# Mutations in a minibinder against arsenate reductase

## The starting design

The starting design is an 80-residue minibinder that lays two helices against arsenate reductase (glutaredoxin) from a Bacteroidales bacterium.

Target sequence: MLKIYHNTRCKKSRAALLFLEQKGIDFQVIDYIKSSITKDDVQVILLKMNAKAEELLRTQEPEFKKHCKGLSFTQPEWIRLICENPQMLKRPIVVGKYKAVIADPPEKILEVL

Starting binder sequence: MRHFSSLSRRERRREAREIRRAMEILQEKLEIVQNKILEMMAQGSNDPASKEIKDDLKFINKILQKADDRLQRRLQRLKQ

Predicted structure:
Amino acid sequence: MLKIYHNTRCKKSRAALLFLEQKGIDFQVIDYIKSSITKDDVQVILLKMNAKAEELLRTQEPEFKKHCKGLSFTQPEWIRLICENPQMLKRPIVVGKYKAVIADPPEKILEVL
Amino acid sequence: MRHFSSLSRRERRREAREIRRAMEILQEKLEIVQNKILEMMAQGSNDPASKEIKDDLKFINKILQKADDRLQRRLQRLKQ
Repeated sequence: MLKIYHNTRCKKSRAALLFLEQKGIDFQVIDYIKSSITKDDVQVILLKMNAKAEELLRTQEPEFKKHCKGLSFTQPEWIRLICENPQMLKRPIVVGKYKAVIADPPEKILEVL
Repeated sequence: MRHFSSLSRRERRREAREIRRAMEILQEKLEIVQNKILEMMAQGSNDPASKEIKDDLKFINKILQKADDRLQRRLQRLKQ
């Protein structure tokens, strides 16, 4: 079952949900702002996306500019910063059994299946 | 690319079945490799040998994911 890390106020997240529904794909919605996201959750995302933590960051966010801009961190430090400041996480993220993507555009979801 | 358009309907179905079987094998290996990586990360071992093994397994994970992606794209093209 796919998981979608989603923010209800985001048009891109809504477009990804519509894409999943139109394809008839079962999925679980994770509201990661209301529910805490754990270090383990982020590690699974990075593994399945084959990515570095920096690739998950919304660099335009005030929290990124405040805490992160111009600085270099280790991967564990980046992961901790994401968990403490979940608004910095790019969305939507779709996590499949073996792969994960940032689902913008929504067609990237096909890569996860 | 043009080789797919020259295949008969029967040949495309047989190739699709073969690709699906290959993908099943790749996905079994992906599960094993990913579970092992996650187990090693949970153990928290930081010695150089453990780090080297994790890095090798992450490299293998990347290769398997790419192979699965390639087969997925080929399977999709056969459905067109």

Binder helix 1 surrounds the target's loop residue Tyr98 with Gln27, Leu30, Glu31 and Gln34, while Ile37, Leu38 and Met41 cover a helical patch of target Gln43, Val44 and Leu47. On helix 2, Asn61 and Gln65 hydrogen-bond to the target backbone, and Asp68 and Asp69 pair with target Lys99.

All structures and effects on binding are computed, not measured. Each variant is compared with its parent, the best design so far, and its mutations are kept only where stated.

## Q27A and E31L

Binder Gln27 and Glu31, both against target Tyr98, become alanine and leucine. The variant underperforms in silico. Both replacements still touch Tyr98, suggesting that nonpolar contact alone does not replace what the polar side chains provide.

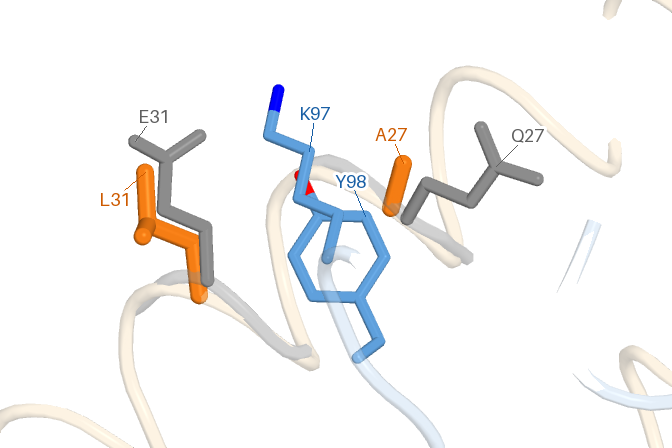
E31L and Q27A near target Lys97 and Tyr98, with old side chains gray, new ones orange and target residues blue. These views use one predicted model apiece and draw its polar contacts as dashes; the text counts only contacts that most of the models share.

## L30K and Q72A

Lysine replaces Leu30, which rests on target Tyr98, and alanine replaces Gln72, which grazes target Leu110. The pair is predicted to impair binding severely. The binder cannot be placed reliably, perhaps because a charge is costly to bury against the aromatic ring.

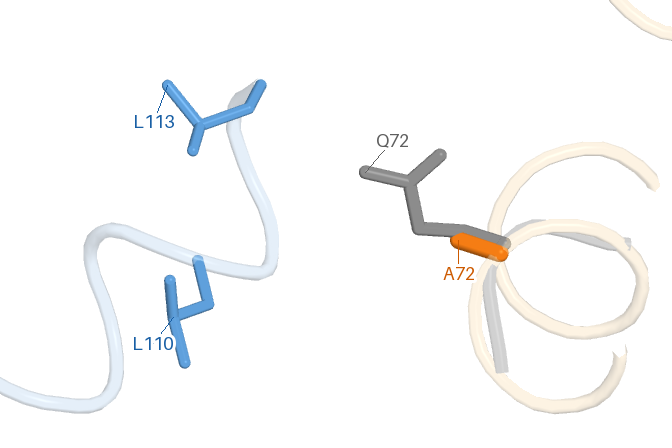
Q72A, overlaid on the parent's pose, near target Leu110 and Leu113.

## Q27L and E31K

Gln27 and Glu31, neighbours of target Tyr98, now become leucine and lysine. This variant underperforms by a wide margin in silico. Its binding mode is uncertain, so contacts cannot explain the loss.

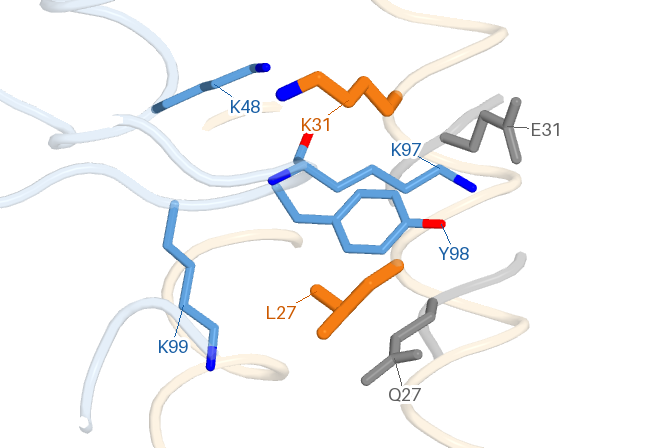
E31K and Q27L, overlaid on the parent's pose, with target Lys48, Lys97, Tyr98 and Lys99.

## Q27T, L30F and D68V

Q27T and L30F alter residues lying against target Tyr98, while D68V replaces a salt-bridge partner of target Lys99. Predicted binding is greatly impaired, and no dependable arrangement emerges. Crowding by phenylalanine or loss of the acid could each contribute.

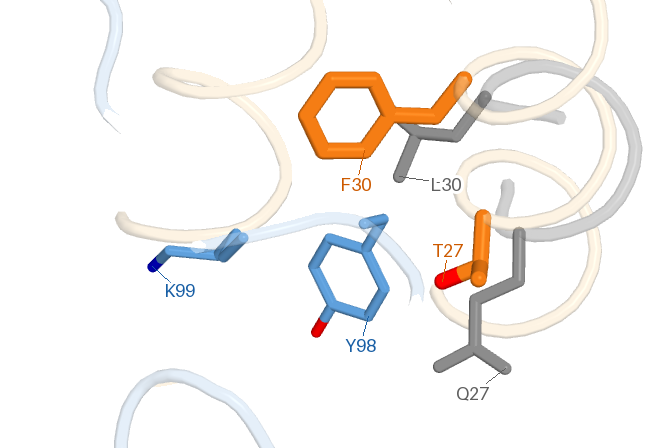
Q27T and L30F beside target Tyr98 and Lys99.

## Q27H and R73Y

Histidine replaces Gln27 against target Tyr98, and tyrosine replaces Arg73, a helix 2 residue without a lasting target contact. The variant outperforms its parent in silico, and both mutations are kept.

His27 still touches Tyr98 and adds a backbone hydrogen bond to it, although binder Glu31 loses its packing there. Tyr73 makes no persistent contact, so histidine is the likelier contributor, but neither mutation is tested alone.

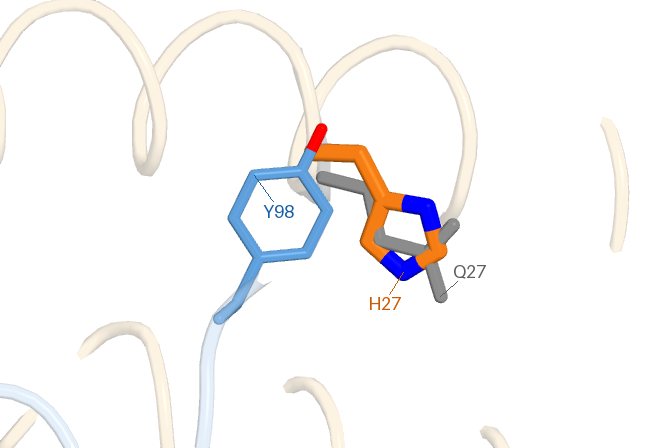
Q27H beside target Tyr98.

## K62I and D68I

On helix 2, isoleucines replace Lys62, which contacts target Asn50, and Asp68, which lies against target Lys99 in a salt bridge. The mutations are predicted to impair binding sharply, leaving no reliable pose. Both variants that remove Asp68 fare badly, hinting that its charge matters, though each carries other changes.

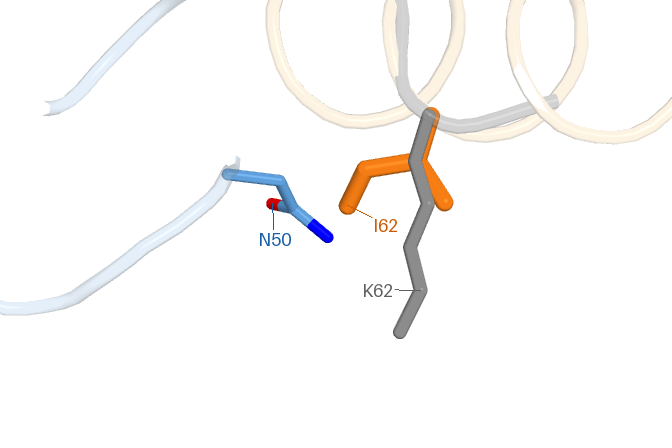
K62I beside target Asn50.

## M41F and Q65S

Met41, against target Gln43, becomes phenylalanine. Gln65, which bonds to the backbones of target Lys48 and Tyr98 and touches Lys99, becomes serine. In silico, the combination underperforms.

Phe41 retains the Gln43 contact, and binder Asn61 gains a hydrogen bond to target Asn50. Ser65, however, only brushes Asn50 and Lys99, and is probably too short to reach either backbone site.

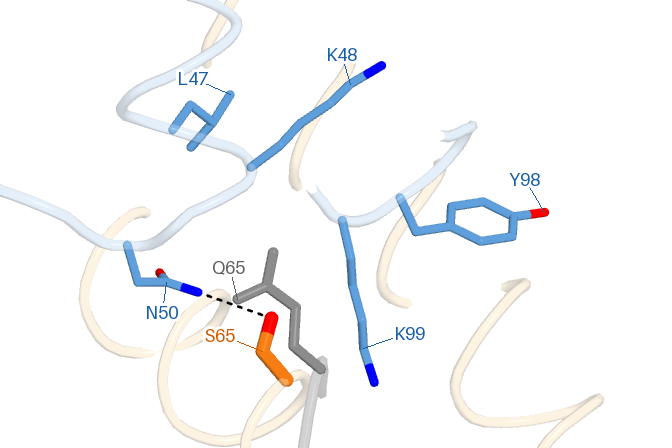
Q65S with target Leu47, Lys48, Asn50, Tyr98 and Lys99.

## H3D and L30M

H3D changes a loop residue with no stable target contact, and L30M changes a leucine resting on target Tyr98. Modelled binding is impaired. Met30 still meets Tyr98, but binder Asn61 loses its hydrogen bond to the target Leu47 backbone, possibly through a shift in seating.

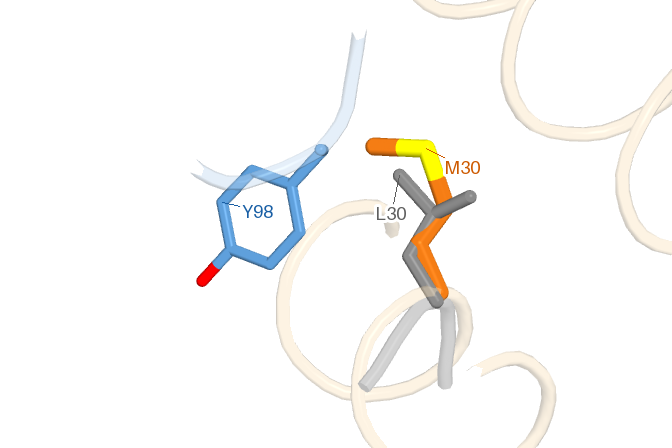
L30M beside target Tyr98.

## M41T and D69N

Threonine replaces Met41 at target Gln43, and asparagine replaces Asp69, which forms a salt bridge with target Lys99. Predicted binding is essentially unchanged, so the parent stays.

Thr41 scarcely reaches Gln43, while Asn69 hydrogen-bonds to Lys99. Binder Asp68 loses its packing on Lys99, but Glu31 gains packing and a hydrogen bond at target Tyr98. These changes may offset one another.

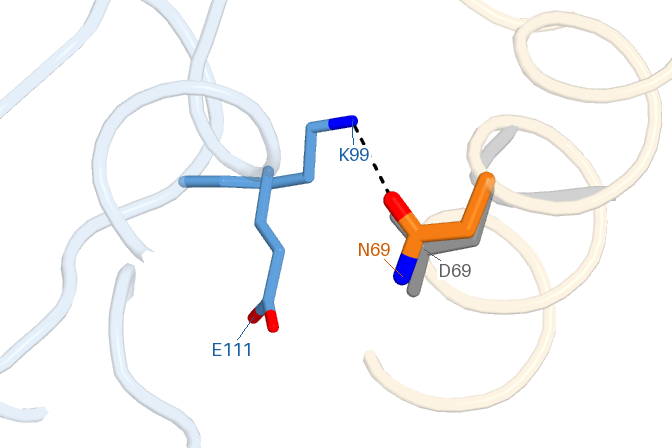
D69N near target Lys99 and Glu111.

## M23K, M41F and N61Y

Met23, which has no regular target partner, becomes lysine, and Met41, against target Gln43, becomes phenylalanine. Asn61, bonded to the target Leu47 backbone, becomes tyrosine. Together they are predicted to improve binding, and all three are carried forward.

Tyr61 lies against target Leu47 and Tyr98 and hydrogen-bonds to the Tyr98 backbone. Binder Gln34 leaves those residues for the target Lys97 backbone, while Glu31 gains packing and a hydrogen bond at Tyr98. Phe41 stays on Gln43, and Lys23 remains unengaged. An aromatic ring bridging the target's helix and loop is a plausible source of the gain, although its effect is not isolated.

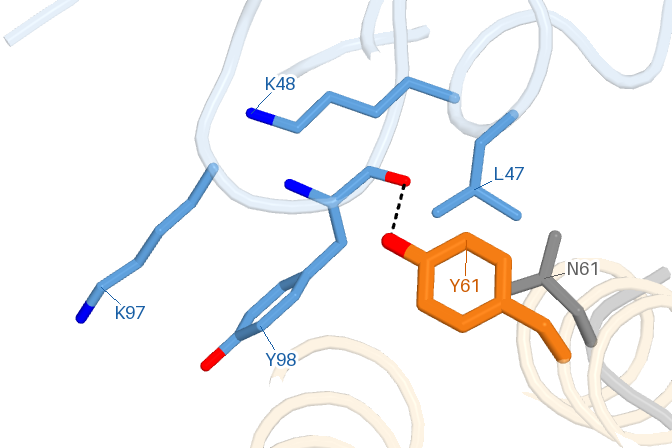
N61Y with target Leu47, Lys48, Lys97 and Tyr98.

## L38Q and F41N

Leu38, lightly touching target Val44, becomes glutamine, and Phe41, against target Gln43, becomes asparagine. The variant underperforms heavily in silico and has no trustworthy placement. This stretch of helix 1 may need to retain some nonpolar surface.

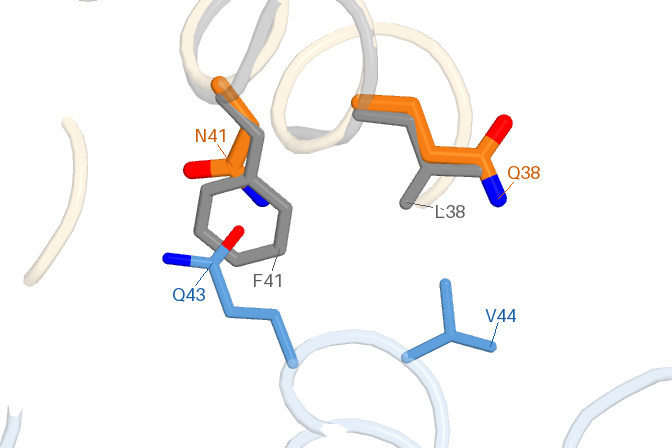
F41N and L38Q, overlaid on the parent's pose, near target Gln43 and Val44.

## H27R, L38Q and Y61F

H27R and Y61F alter residues that both contact and hydrogen-bond to target Tyr98, while L38Q changes a marginal contact with target Val44. The set is predicted to impair binding.

Arg27 preserves the Tyr98 interactions and bonds to the target Leu113 backbone, but brings positive charge near target Lys99. Gln38 settles against Val44, and Phe61 keeps its packing without the hydrogen bond. Repulsion, the missing hydroxyl or added polarity at position 38 could be responsible.

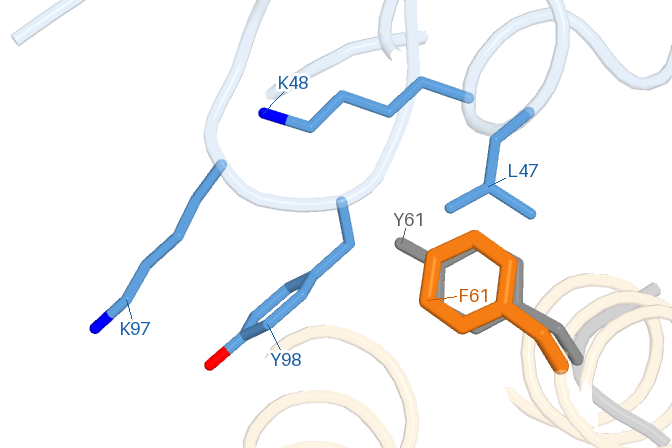
Y61F with target Leu47, Lys48, Lys97 and Tyr98.

## F41L and Y61M

Leucine replaces Phe41 at target Gln43, and methionine replaces Tyr61, which spans target Leu47 and Tyr98. The result underperforms in silico. Leu41 has no steady partner, and Met61 retains only Leu47. Binder Leu38 gains contact with Leu47, apparently too little to compensate for the two rings.

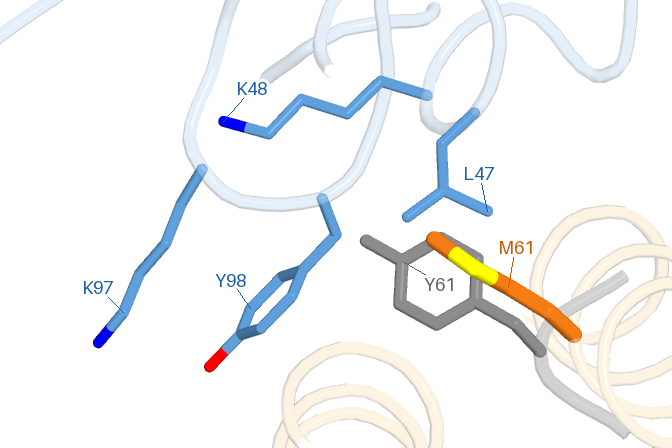
Y61M with target Leu47, Lys48, Lys97 and Tyr98.

## L30M and Q65S

Leu30, on target Tyr98, becomes methionine, and Gln65, bonded to the target Lys48 and Tyr98 backbones, becomes serine. These changes impair predicted binding.

Met30 maintains its contact, but Ser65 merely skims target Asn50 and Lys99. Binder His27 loses its backbone hydrogen bond to Tyr98 and Glu31 disengages from that residue, suggesting a general loosening around the loop.

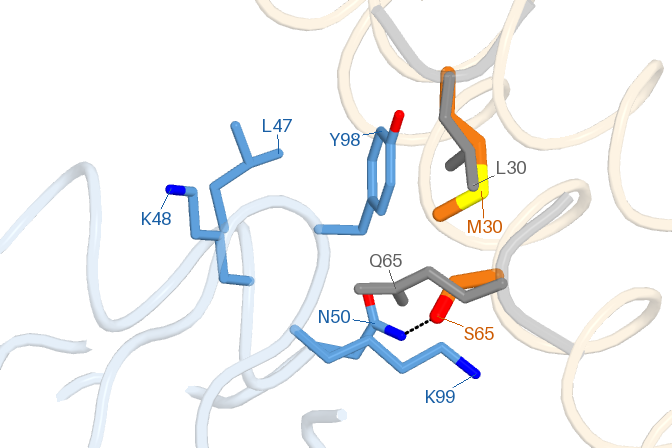
Q65S and L30M with target Leu47, Lys48, Asn50, Tyr98 and Lys99.

## E31D and D69T

Glu31, which touches and hydrogen-bonds to target Tyr98, shortens to aspartate. Asp69, paired with target Lys99, becomes threonine. This variant outperforms in silico and becomes the parent.

Asp31 keeps both Tyr98 interactions and adds a salt bridge to target Lys97. Thr69 hydrogen-bonds to Lys99 and meets target Glu111, while binder Gln72 and Gln76 gain contacts with target Leu113 and Leu110, respectively. The benefit may come from the new charge pair, the broader reach of helix 2, or both.

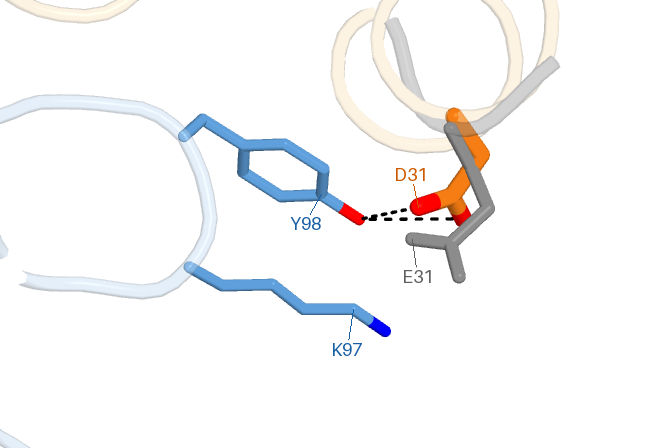
E31D beside target Lys97 and Tyr98.

## K62A and Q65L

Alanine replaces Lys62 at target Asn50, and leucine replaces Gln65, which bonds to the target Lys48 and Tyr98 backbones and contacts Lys99. The pair is predicted to impair binding.

Ala62 hardly reaches Asn50. Leu65 fits against Tyr98 and Lys99, but its side chain cannot hydrogen-bond, a likely cost. Binder Thr69 and Gln72 also lose their packing on target Glu111 and Leu113.

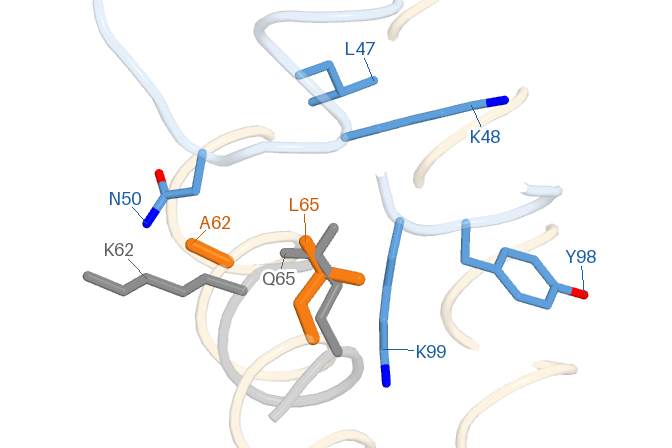
Q65L and K62A with target Leu47, Lys48, Asn50, Tyr98 and Lys99.

## L30S, L38V and Y73F

L30S changes a contact with target Tyr98, and L38V changes glancing contacts with target Val44 and Leu47. Y73F alters a ring that now rests on target Glu111. The variant underperforms its parent in silico.

Ser30 still touches Tyr98, but Val38 only grazes Val44, as Phe73 does Glu111. Binder Thr69 and Gln76 lose their packing on target Glu111 and Leu110. Smaller side chains on both helices probably leave a looser fit.

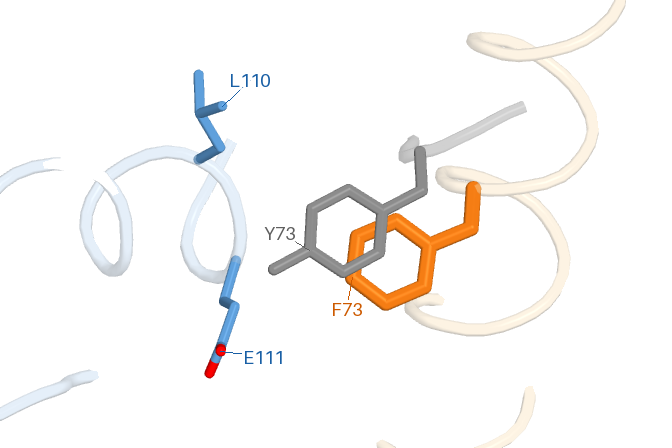
Y73F near target Leu110 and Glu111.

## L30M and Q65S with Asp31 and Thr69

L30M and Q65S recur in the newer parent, where Leu30 contacts target Tyr98, and Gln65 bonds to the target Lys48 and Tyr98 backbones and touches Lys99. This time predicted binding is about level, and the parent is retained.

Met30 stays on Tyr98, while Ser65 hydrogen-bonds to target Asn50 and contacts Lys99. Binder Asp31 loses its salt bridge, and Tyr61 its Tyr98 packing. Serine's new bond may compensate, suggesting that a mutation's cost depends on its surroundings.

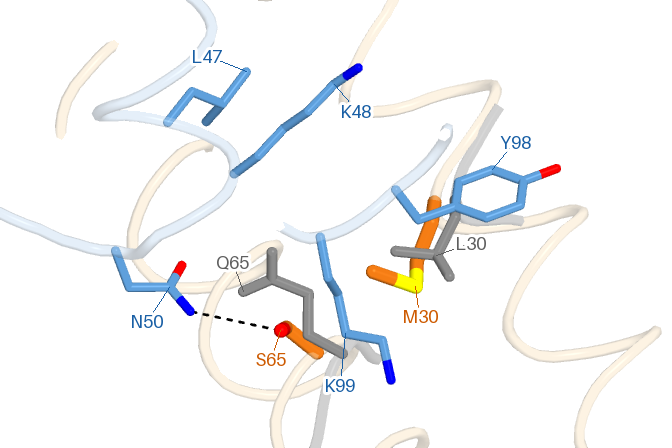
Q65S and L30M with target Leu47, Lys48, Asn50, Tyr98 and Lys99.

## D31K and Y61F

Lysine replaces Asp31, which engages target Lys97 and Tyr98. Phenylalanine replaces Tyr61, which spans target Leu47 and Tyr98 and bonds to the latter's backbone. The variant roughly matches its parent in silico and is not adopted.

Lys31 and Phe61 retain the packing but lose the salt bridge and hydrogen bonds, while binder Gln34 regains contact with Tyr98. In this background, packing may matter more than those polar interactions.

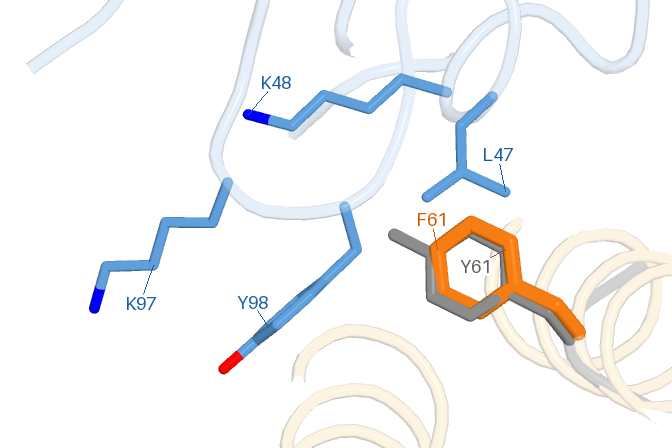
Y61F with target Leu47, Lys48, Lys97 and Tyr98.

## The resulting design

The best design combines M23K, Q27H, E31D, M41F, N61Y, D69T and R73Y. It far outperforms the starting design in silico, and its interface is predicted with confidence.

Final binder sequence: MRHFSSLSRRERRREAREIRRAKEILHEKLDIVQNKILEMFAQGSNDPASKEIKDDLKFIYKILQKADTRLQYRLQRLKQ

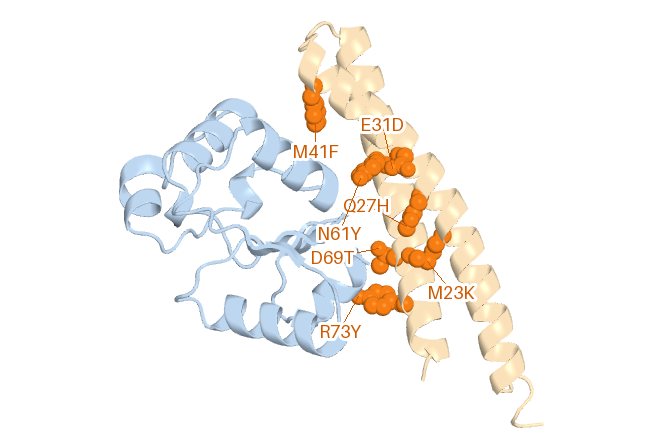
The final complex, with the target pale blue, the binder pale orange and side chains that differ from the start as orange spheres.

## What the target wants from a binder

The predictions favor enclosing target Tyr98 with binder His27, a nonpolar residue at position 30, preferably leucine, and an aromatic ring at 61 that also covers target Leu47. Binder Asp31 complements target Lys97, although its charge and the Tyr61 hydroxyl can be lost together at little computed cost. Binder Ile37 and Phe41 supply nonpolar cover for target Leu47 and Gln43.

Along helix 2, the predictions favor Lys62 against target Asn50, Gln65 reaching the target backbone, and Asp68 plus a hydrogen-bonding residue at 69 facing target Lys99. Binder Thr69, Gln72, Tyr73 and Gln76 extend the interface over the target's C-terminal residues.

The models disfavor variants with lysine at 30, alanine or leucine at 27, hydrophobic replacements at 68, or polar amides at both 38 and 41. Because every variant combines mutations, these preferences for individual positions remain inferences.